# Fitting a minibinder to a winged helix protein

How do you cover a greasy patch of protein without stranding the charges around it? That is the problem posed by this site on a winged helix DNA-binding domain-containing protein. Its helices display leucines, valine and alanines alongside glutamates, so a binder has to match a nonpolar shape while leaving polar groups with either water or a partner.

The target sequence, which may be one domain of the protein: MDELLLSKIRLAIVAELLASQWASFSELQKSVGTTNGNLSAHLGKLVEHAYVEEEKSFVDRRPHSRYRLTPLGRERMIAHVRSLQMLLEKEPQP

The starting design, a 90-residue minibinder: MSKEEIKKEIKEMIKILEEVKEFYKGRNEQVAVLVQALINILKKMLKFIDEVPDDEDVIEALEKHFGKEGLAIMLKIIDKLFEVYRRKKQ

Structure prediction before any mutation:
Amino acid sequence: MDELLLSKIRLAIVAELLASQWASFSELQKSVGTTNGNLSAHLGKLVEHAYVEEEKSFVDRRPHSRYRLTPLGRERMIAHVRSLQMLLEKEPQP
Amino acid sequence: MSKEEIKKEIKEMIKILEEVKEFYKGRNEQVAVLVQALINILKKMLKFIDEVPDDEDVIEALEKHFGKEGLAIMLKIIDKLFEVYRRKKQ
Repeated sequence: MDELLLSKIRLAIVAELLASQWASFSELQKSVGTTNGNLSAHLGKLVEHAYVEEEKSFVDRRPHSRYRLTPLGRERMIAHVRSLQMLLEKEPQP
Repeated sequence: MSKEEIKKEIKEMIKILEEVKEFYKGRNEQVAVLVQALINILKKMLKFIDEVPDDEDVIEALEKHFGKEGLAIMLKIIDKLFEVYRRKKQ
């Protein structure tokens, strides 16, 4: 199991980015539904480990950050899903 | 495929994914979180499709906007989730 993706918040972030070219901080906040500080901390970990790419800019003279999944992040997510599926298939079927 | 046919298929996937999410709540929260995120992406796709001009290829527009590889991976994950769910539900 991927340790970064064991966090519900980080799993939600990476899954949201699977089919997004770019997502803004505010878009991720709405989708994931956590505090700004908590979201920022989790995104920071994903960027630090190169699962997610951050691009900083300004929109209407306000700071603006957007995020996308890297090829590594995509590969790690696929591997994590495979691990989840293997665990599910081993569960008893009463 | 027409715009309406594609939207109908996406809505059907969302409907089944909502069932999958409810099934895994309390059983496997990691899967439930993954399924909710997939539902969110599909809903974004529905909104995007409404903005695609009627004279444009909707599949091409989706691939250009969301990324062809990302869409393929998402659909493959959804397929596997449906396969496992159907077996567990039996």

The binder meets the target mainly through its second and fourth helices. Each variant makes one replacement in the best design so far and is compared with that design. All structures and binding outcomes here are computer predictions, not measurements.

## 1. What does N28Q do in a binder loop?

Binder N28, just before helix 2, rests against target L88. Glutamine keeps the amide and adds a methylene.

Prediction: The replacement is expected to help binding, and N28Q is carried forward. Q28 still touches target L88 and now also contacts and hydrogen-bonds to E91, probably thanks to its longer reach. Elsewhere, binder I41 gains contact with target A19, and binder R87 gains a backbone hydrogen bond with target Q93.

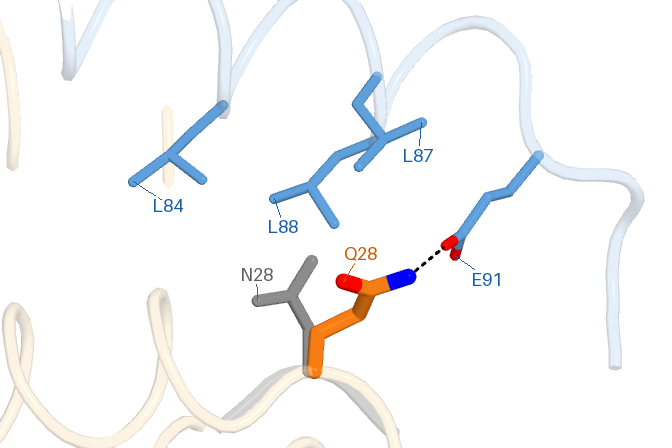
N28Q near target L84, L87, L88 and E91, with the old side chain in gray, the new one in orange and target residues in blue. Dashes in these pictures mark polar contacts in a single prediction; the text goes by what most predictions agree on, which may be fewer bonds.

## 2. How does F66I play out on helix 3?

Binder F66 only grazes target A19, S20 and Q21. Isoleucine trades its flat ring for a smaller, branched hydrocarbon.

Prediction: This variant is predicted to bind far worse, and no reliable arrangement of the complex emerges. Such light contacts hardly explain the loss; the ring may also support the binder's own fold.

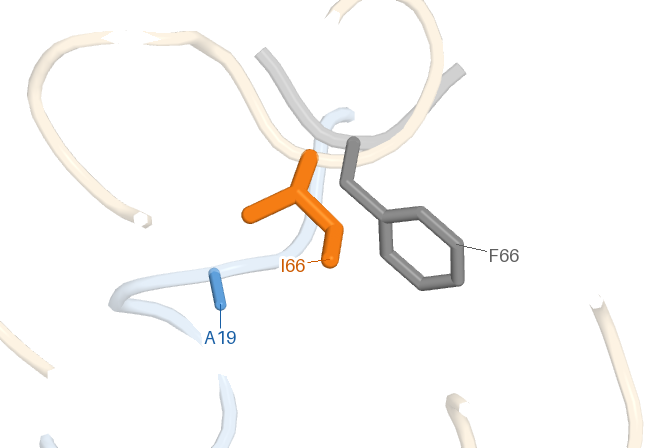
F66I beside target A19.

## 3. What happens when K44Q removes a charge?

Binder K44, on helix 2, forms a salt bridge with target E16. Glutamine is polar but neutral.

Prediction: K44Q is predicted to diminish binding sharply, leaving the binder's placement uncertain. A shorter, uncharged side chain is probably a poor substitute for lysine opposite the carboxylate.

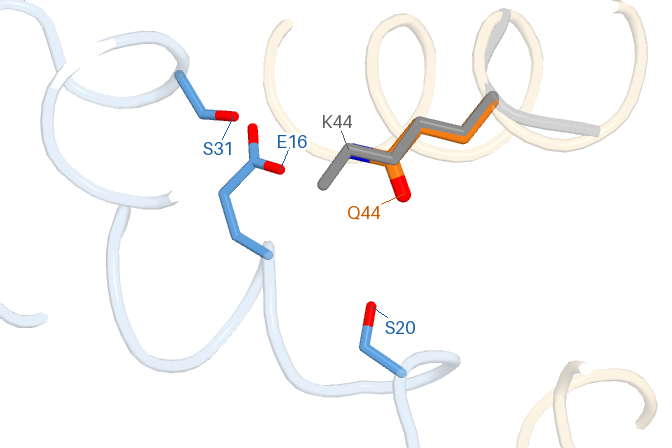
K44Q overlaid on the earlier design's pose, with target E16, S20 and S31.

## 4. Does L81V matter to the interface?

Binder L81 sits on helix 4 and has no consistent contact with the target. Valine is one carbon smaller.

Prediction: Expected binding is about the same, and the design keeps leucine. Valine makes no lasting target contact either. Binder Q28 stops packing against target E91, apparently at little cost.

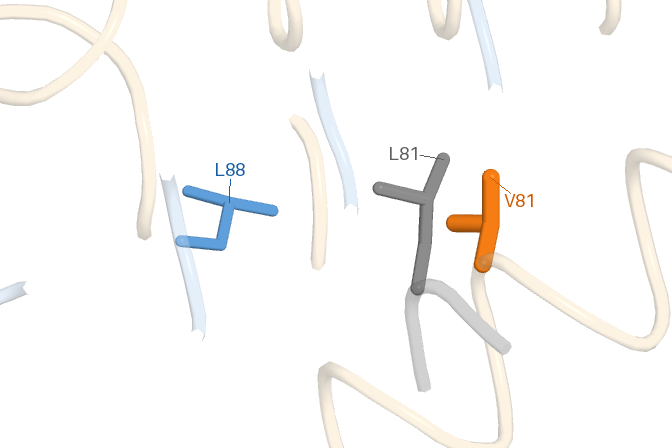
L81V with target L88.

## 5. What comes of moving a branch with I41L?

Binder I41, on helix 2, lies against target E16 and A19. Leucine has the same atoms but branches farther from the backbone.

Prediction: The swap is expected to hurt binding badly. There is no trustworthy complex to inspect, but the result suggests that shape matters here as well as hydrophobicity.

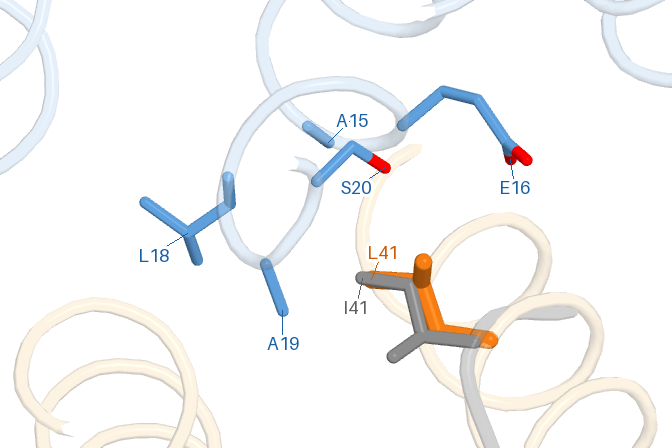
I41L among target A15, E16, L18, A19 and S20.

## 6. How does K80R compare as a positive charge?

On helix 4, binder K80 leans on target Q85 and forms a salt bridge with E89. Arginine spreads the same charge over a broader group.

Prediction: Arginine is predicted to impair binding. It retains both interactions, so the contacts do not explain the decline.

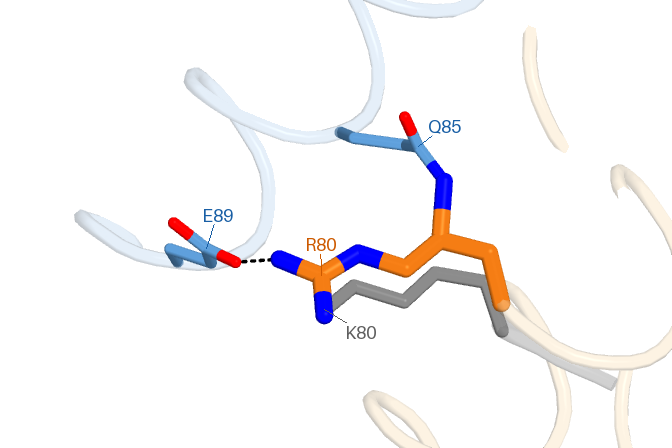
K80R with target Q85 and E89.

## 7. What about a ring there, with K80H?

Binder K80, the partner of target Q85 and E89, now gives way to histidine, which is shorter and mostly uncharged at neutral pH.

Prediction: Modelled binding is much worse, with no dependable binding geometry. Taken with the arginine result, this suggests that the position favors lysine's combination of charge, reach and slimness.

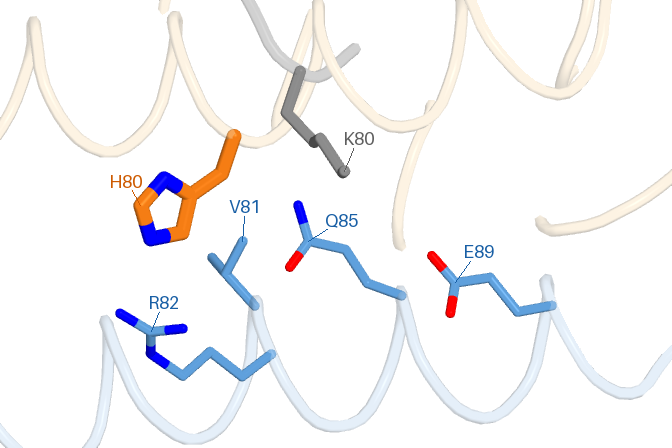
K80H near target V81, R82, Q85 and E89.

## 8. What follows when N40D turns an amide into an acid?

Binder N40, on helix 2, touches target E16 and hydrogen-bonds to it. Aspartate has nearly the same shape and carries a negative charge.

Prediction: N40D is predicted to impair binding severely, and the complex is left unresolved. The likely cause is that aspartate gives up the amide's hydrogen-bond donor and repels target E16.

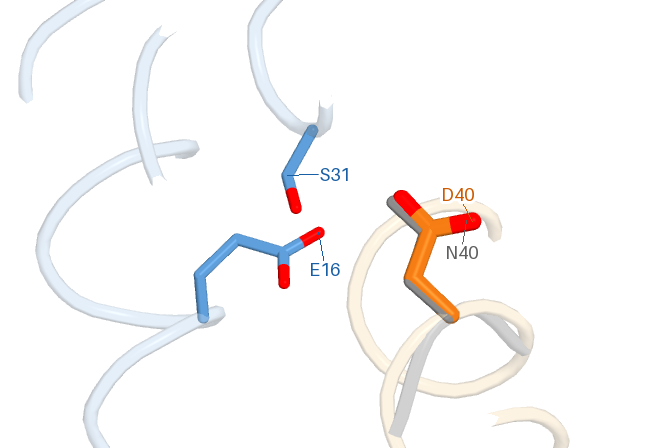
N40D superimposed on the earlier design's pose, beside target E16 and S31.

## 9. How does the site respond to V31F?

Binder V31, early in helix 2, makes a nonpolar contact with target L88. Phenylalanine is also nonpolar and considerably larger.

Prediction: A steep drop in binding is expected. The binder cannot be placed with confidence, plausibly because the ring needs more room than the helices leave between them.

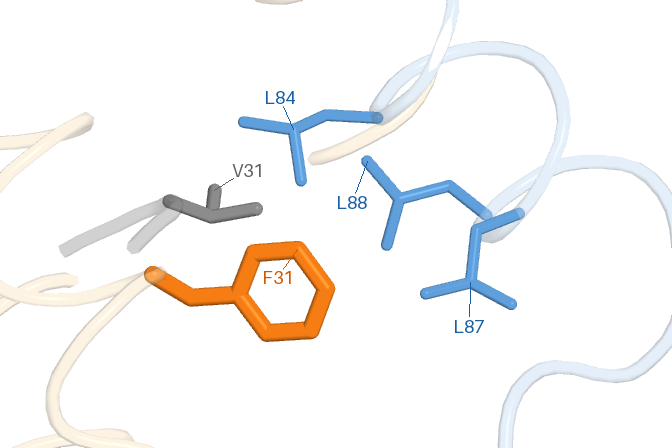
V31F with target L84, L87 and L88.

## 10. What does I77P do within helix 4?

Binder I77 sits against target V81. Proline's side chain loops back onto its own backbone nitrogen.

Prediction: Proline is predicted to diminish binding greatly, and no convincing complex results. Lacking a backbone hydrogen-bond donor, it probably distorts the helix as well as removing nonpolar bulk.

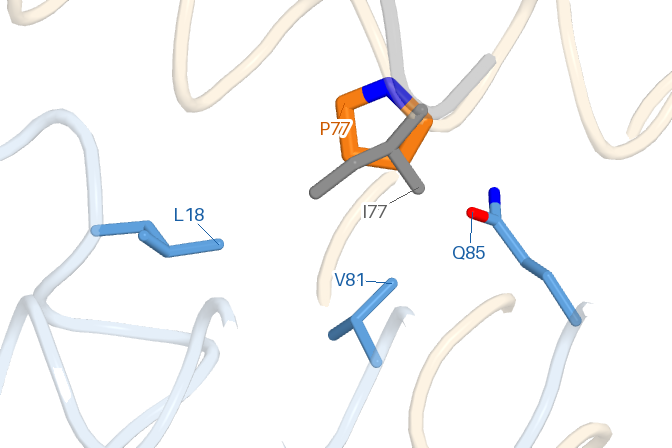
I77P laid over the earlier design's pose, with target L18, V81 and Q85.

## 11. Where does an isomer swap lead with L34I?

Binder L34, on helix 2, also contacts target V81. Isoleucine brings the branch closer to the backbone.

Prediction: The variant is predicted to bind worse. I34 touches target L11 and M77 instead of V81. Binder Q30 loses its hydrogen bonds to the backbone of target L5 and L6, and binder Q28 no longer packs against target E91. The altered fit may nudge these polar contacts out of line.

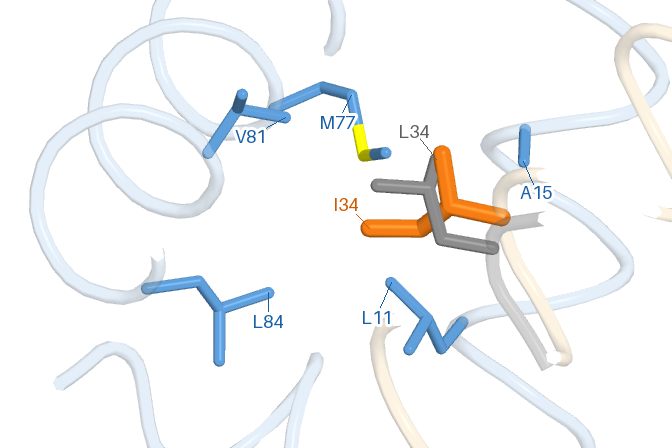
L34I among target L11, A15, M77, V81 and L84.

## 12. What is the effect of E69N at the rim?

Binder E69, on helix 4, has only glancing contact with target R74. Asparagine is shorter and neutral.

Prediction: E69N is expected to hurt binding a great deal, leaving the binder's orientation in doubt. Lost attraction to the target arginine could contribute, but the faint contact does not account for so large an effect.

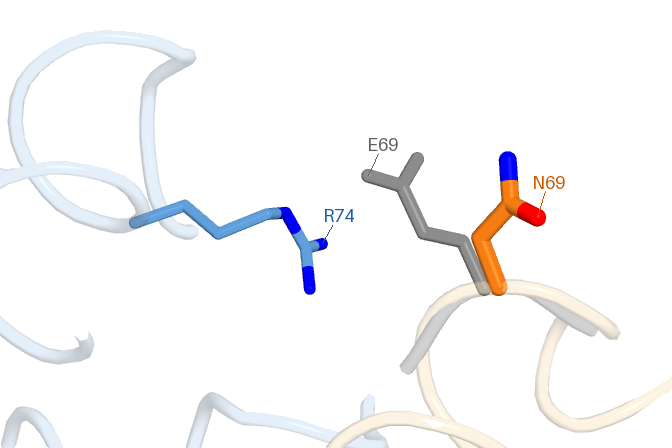
E69N overlaid on the earlier design's pose, near target R74.

## 13. How does a longer chain fare in V33M?

Binder V33, on helix 2, nestles among target K8, L11 and A12. Methionine is longer, unbranched and more flexible.

Prediction: Computed binding falls steeply, without a well-defined complex. Compact valine probably suits a shallow spot that cannot take the extra length.

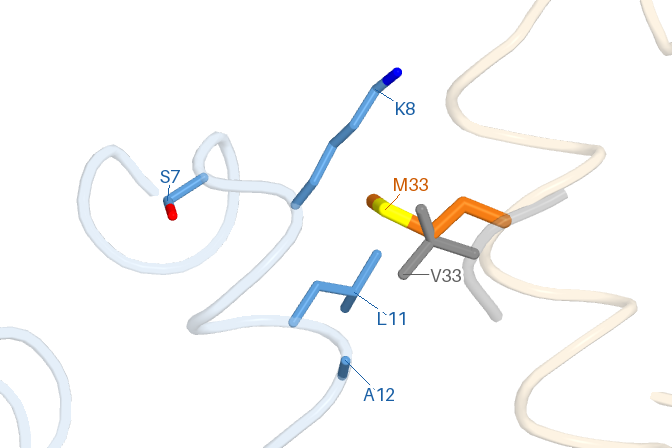
V33M with target S7, K8, L11 and A12.

## 14. Does Q90S make a difference at the chain's end?

Q90, the binder's last residue, just brushes target Q93. Serine is a smaller polar residue.

Prediction: Predicted binding is essentially unchanged, and glutamine stays. S90 has no persistent target contact, which suggests that this terminal side chain contributes little.

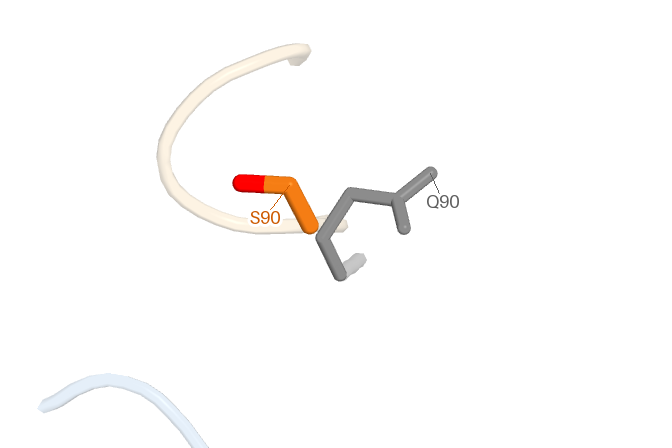
Q90S, with no target residue close enough to draw.

## 15. What does a hydroxyl bring in V31T?

Binder V31 rests on target L88. Threonine keeps roughly its shape while exchanging a methyl for a hydroxyl.

Prediction: The replacement is predicted to impair binding heavily, and gives no reliable docked structure. Burying a hydroxyl against leucine is probably costly. Together with V31F, this points to a need for a side chain that is both small and nonpolar.

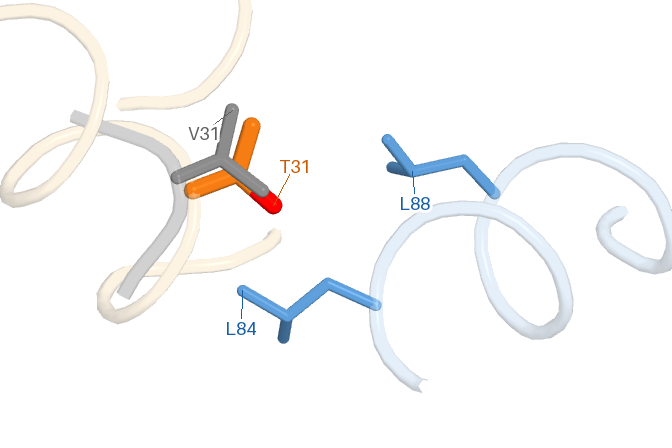
V31T beside target L84 and L88.

## 16. What happens with A37Y in the middle of helix 2?

The methyl of binder A37 meets target A15 and E16. Tyrosine puts a phenol ring in that space.

Prediction: This variant is predicted to bind much worse, with no clear placement on the target. Alanine likely allows a close approach between helices that tyrosine blocks.

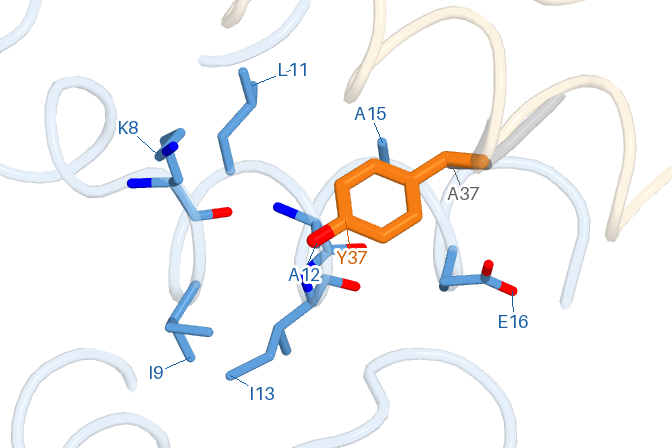
A37Y superimposed on the earlier design's pose, with target residues including L11, A12, A15 and E16.

## 17. How does leucine behave in F66L?

Binder F66 skims target A19, S20 and Q21. Leucine branches at the same carbon as phenylalanine but has no ring.

Prediction: F66L is expected to hurt binding severely, and the bound arrangement is uncertain. Both aliphatic replacements now fare poorly, hinting that the ring's size or flatness matters in a way the sparse target contacts do not reveal.

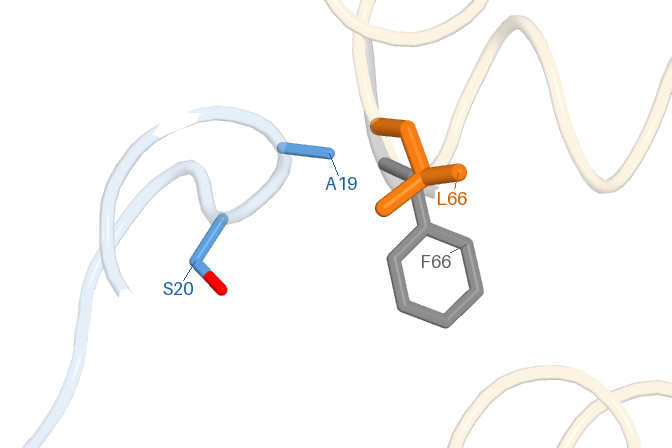
F66L laid over the earlier design's pose, near target A19 and S20.

## 18. What does one more carbon do in V84I?

Binder V84, on helix 4, only just reaches target L88 and E89. Isoleucine extends one of its branches.

Prediction: V84I is predicted to boost binding greatly, making N28Q/V84I the best design so far. I84 settles against target Q85, L88 and E89, probably filling space that valine leaves open. Binder Q28 loses its packing against target E91 but keeps the hydrogen bond.

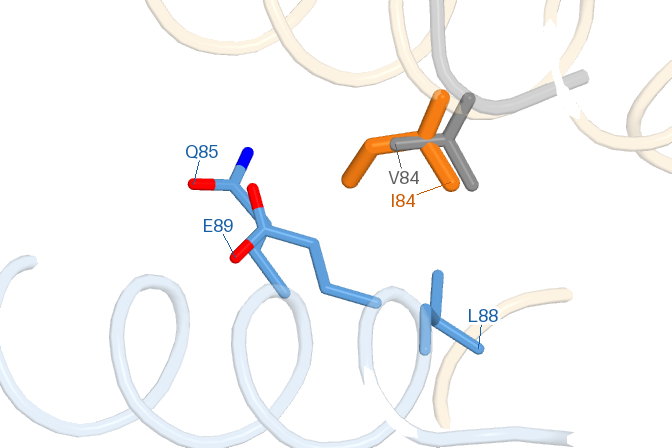
V84I with target Q85, L88 and E89.

## 19. What changes on helix 1 with F23Y?

The ring of binder F23 lies against target P94. Tyrosine adds a hydroxyl at its tip.

Prediction: Relative to N28Q/V84I, this replacement is predicted to diminish binding, and it is not kept. Y23 makes only marginal contact with target P94, and binder R27 loses its salt bridge with target E91. Accommodating the hydroxyl may shift the target's tail.

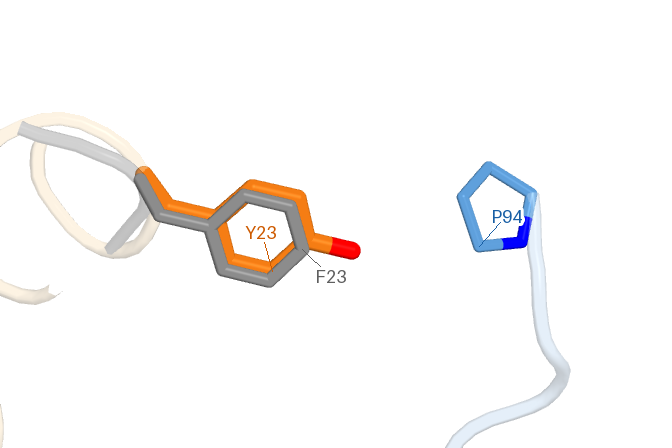
F23Y beside target P94.

## The resulting design

The best design overall is N28Q/V84I. It is predicted to bind far better than the starting design, and its interface is modelled with confidence.

Its sequence: MSKEEIKKEIKEMIKILEEVKEFYKGRQEQVAVLVQALINILKKMLKFIDEVPDDEDVIEALEKHFGKEGLAIMLKIIDKLFEIYRRKKQ

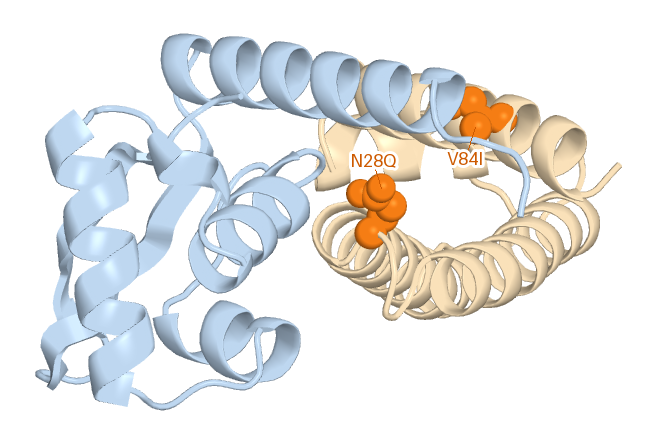
The whole final complex, with the target in pale blue, the binder in pale orange and side chains that differ from the start as orange spheres.

## What this target wants from a binder

The predictions favor a closely fitted nonpolar center. On binder helix 2, that means compact V31 against target L88, V33 against target L11 and A12, and tiny A37 against target A15. Branching counts too: the binder does better with leucine at 34 and isoleucine at 41 than with their isomers. On helix 4, binder I77 covers target V81, while isoleucine at 84 fits against target Q85, L88 and E89 more fully than valine.

Around that center, the predictions favor partners for the target's glutamates. Binder N40 and K44 offer a hydrogen-bond donor and a positive charge to target E16. Binder K80 and R87 pair with target E89, and binder R27 and Q28 reach target E91. Binder Q30 and K88 add hydrogen bonds to the target backbone, though no variant tests them. At the edges, the binder's phenylalanines at 23 and 66 and glutamate at 69 are preferred over the alternatives tried.

The changes to avoid in the binder, by these predictions, are larger side chains at 31, 33 or 37, a hydroxyl at 23 or 31, an acid at 40, loss of lysine at 44 or 80, and proline at 77. Light contact with the target is no guarantee that a position is free to change.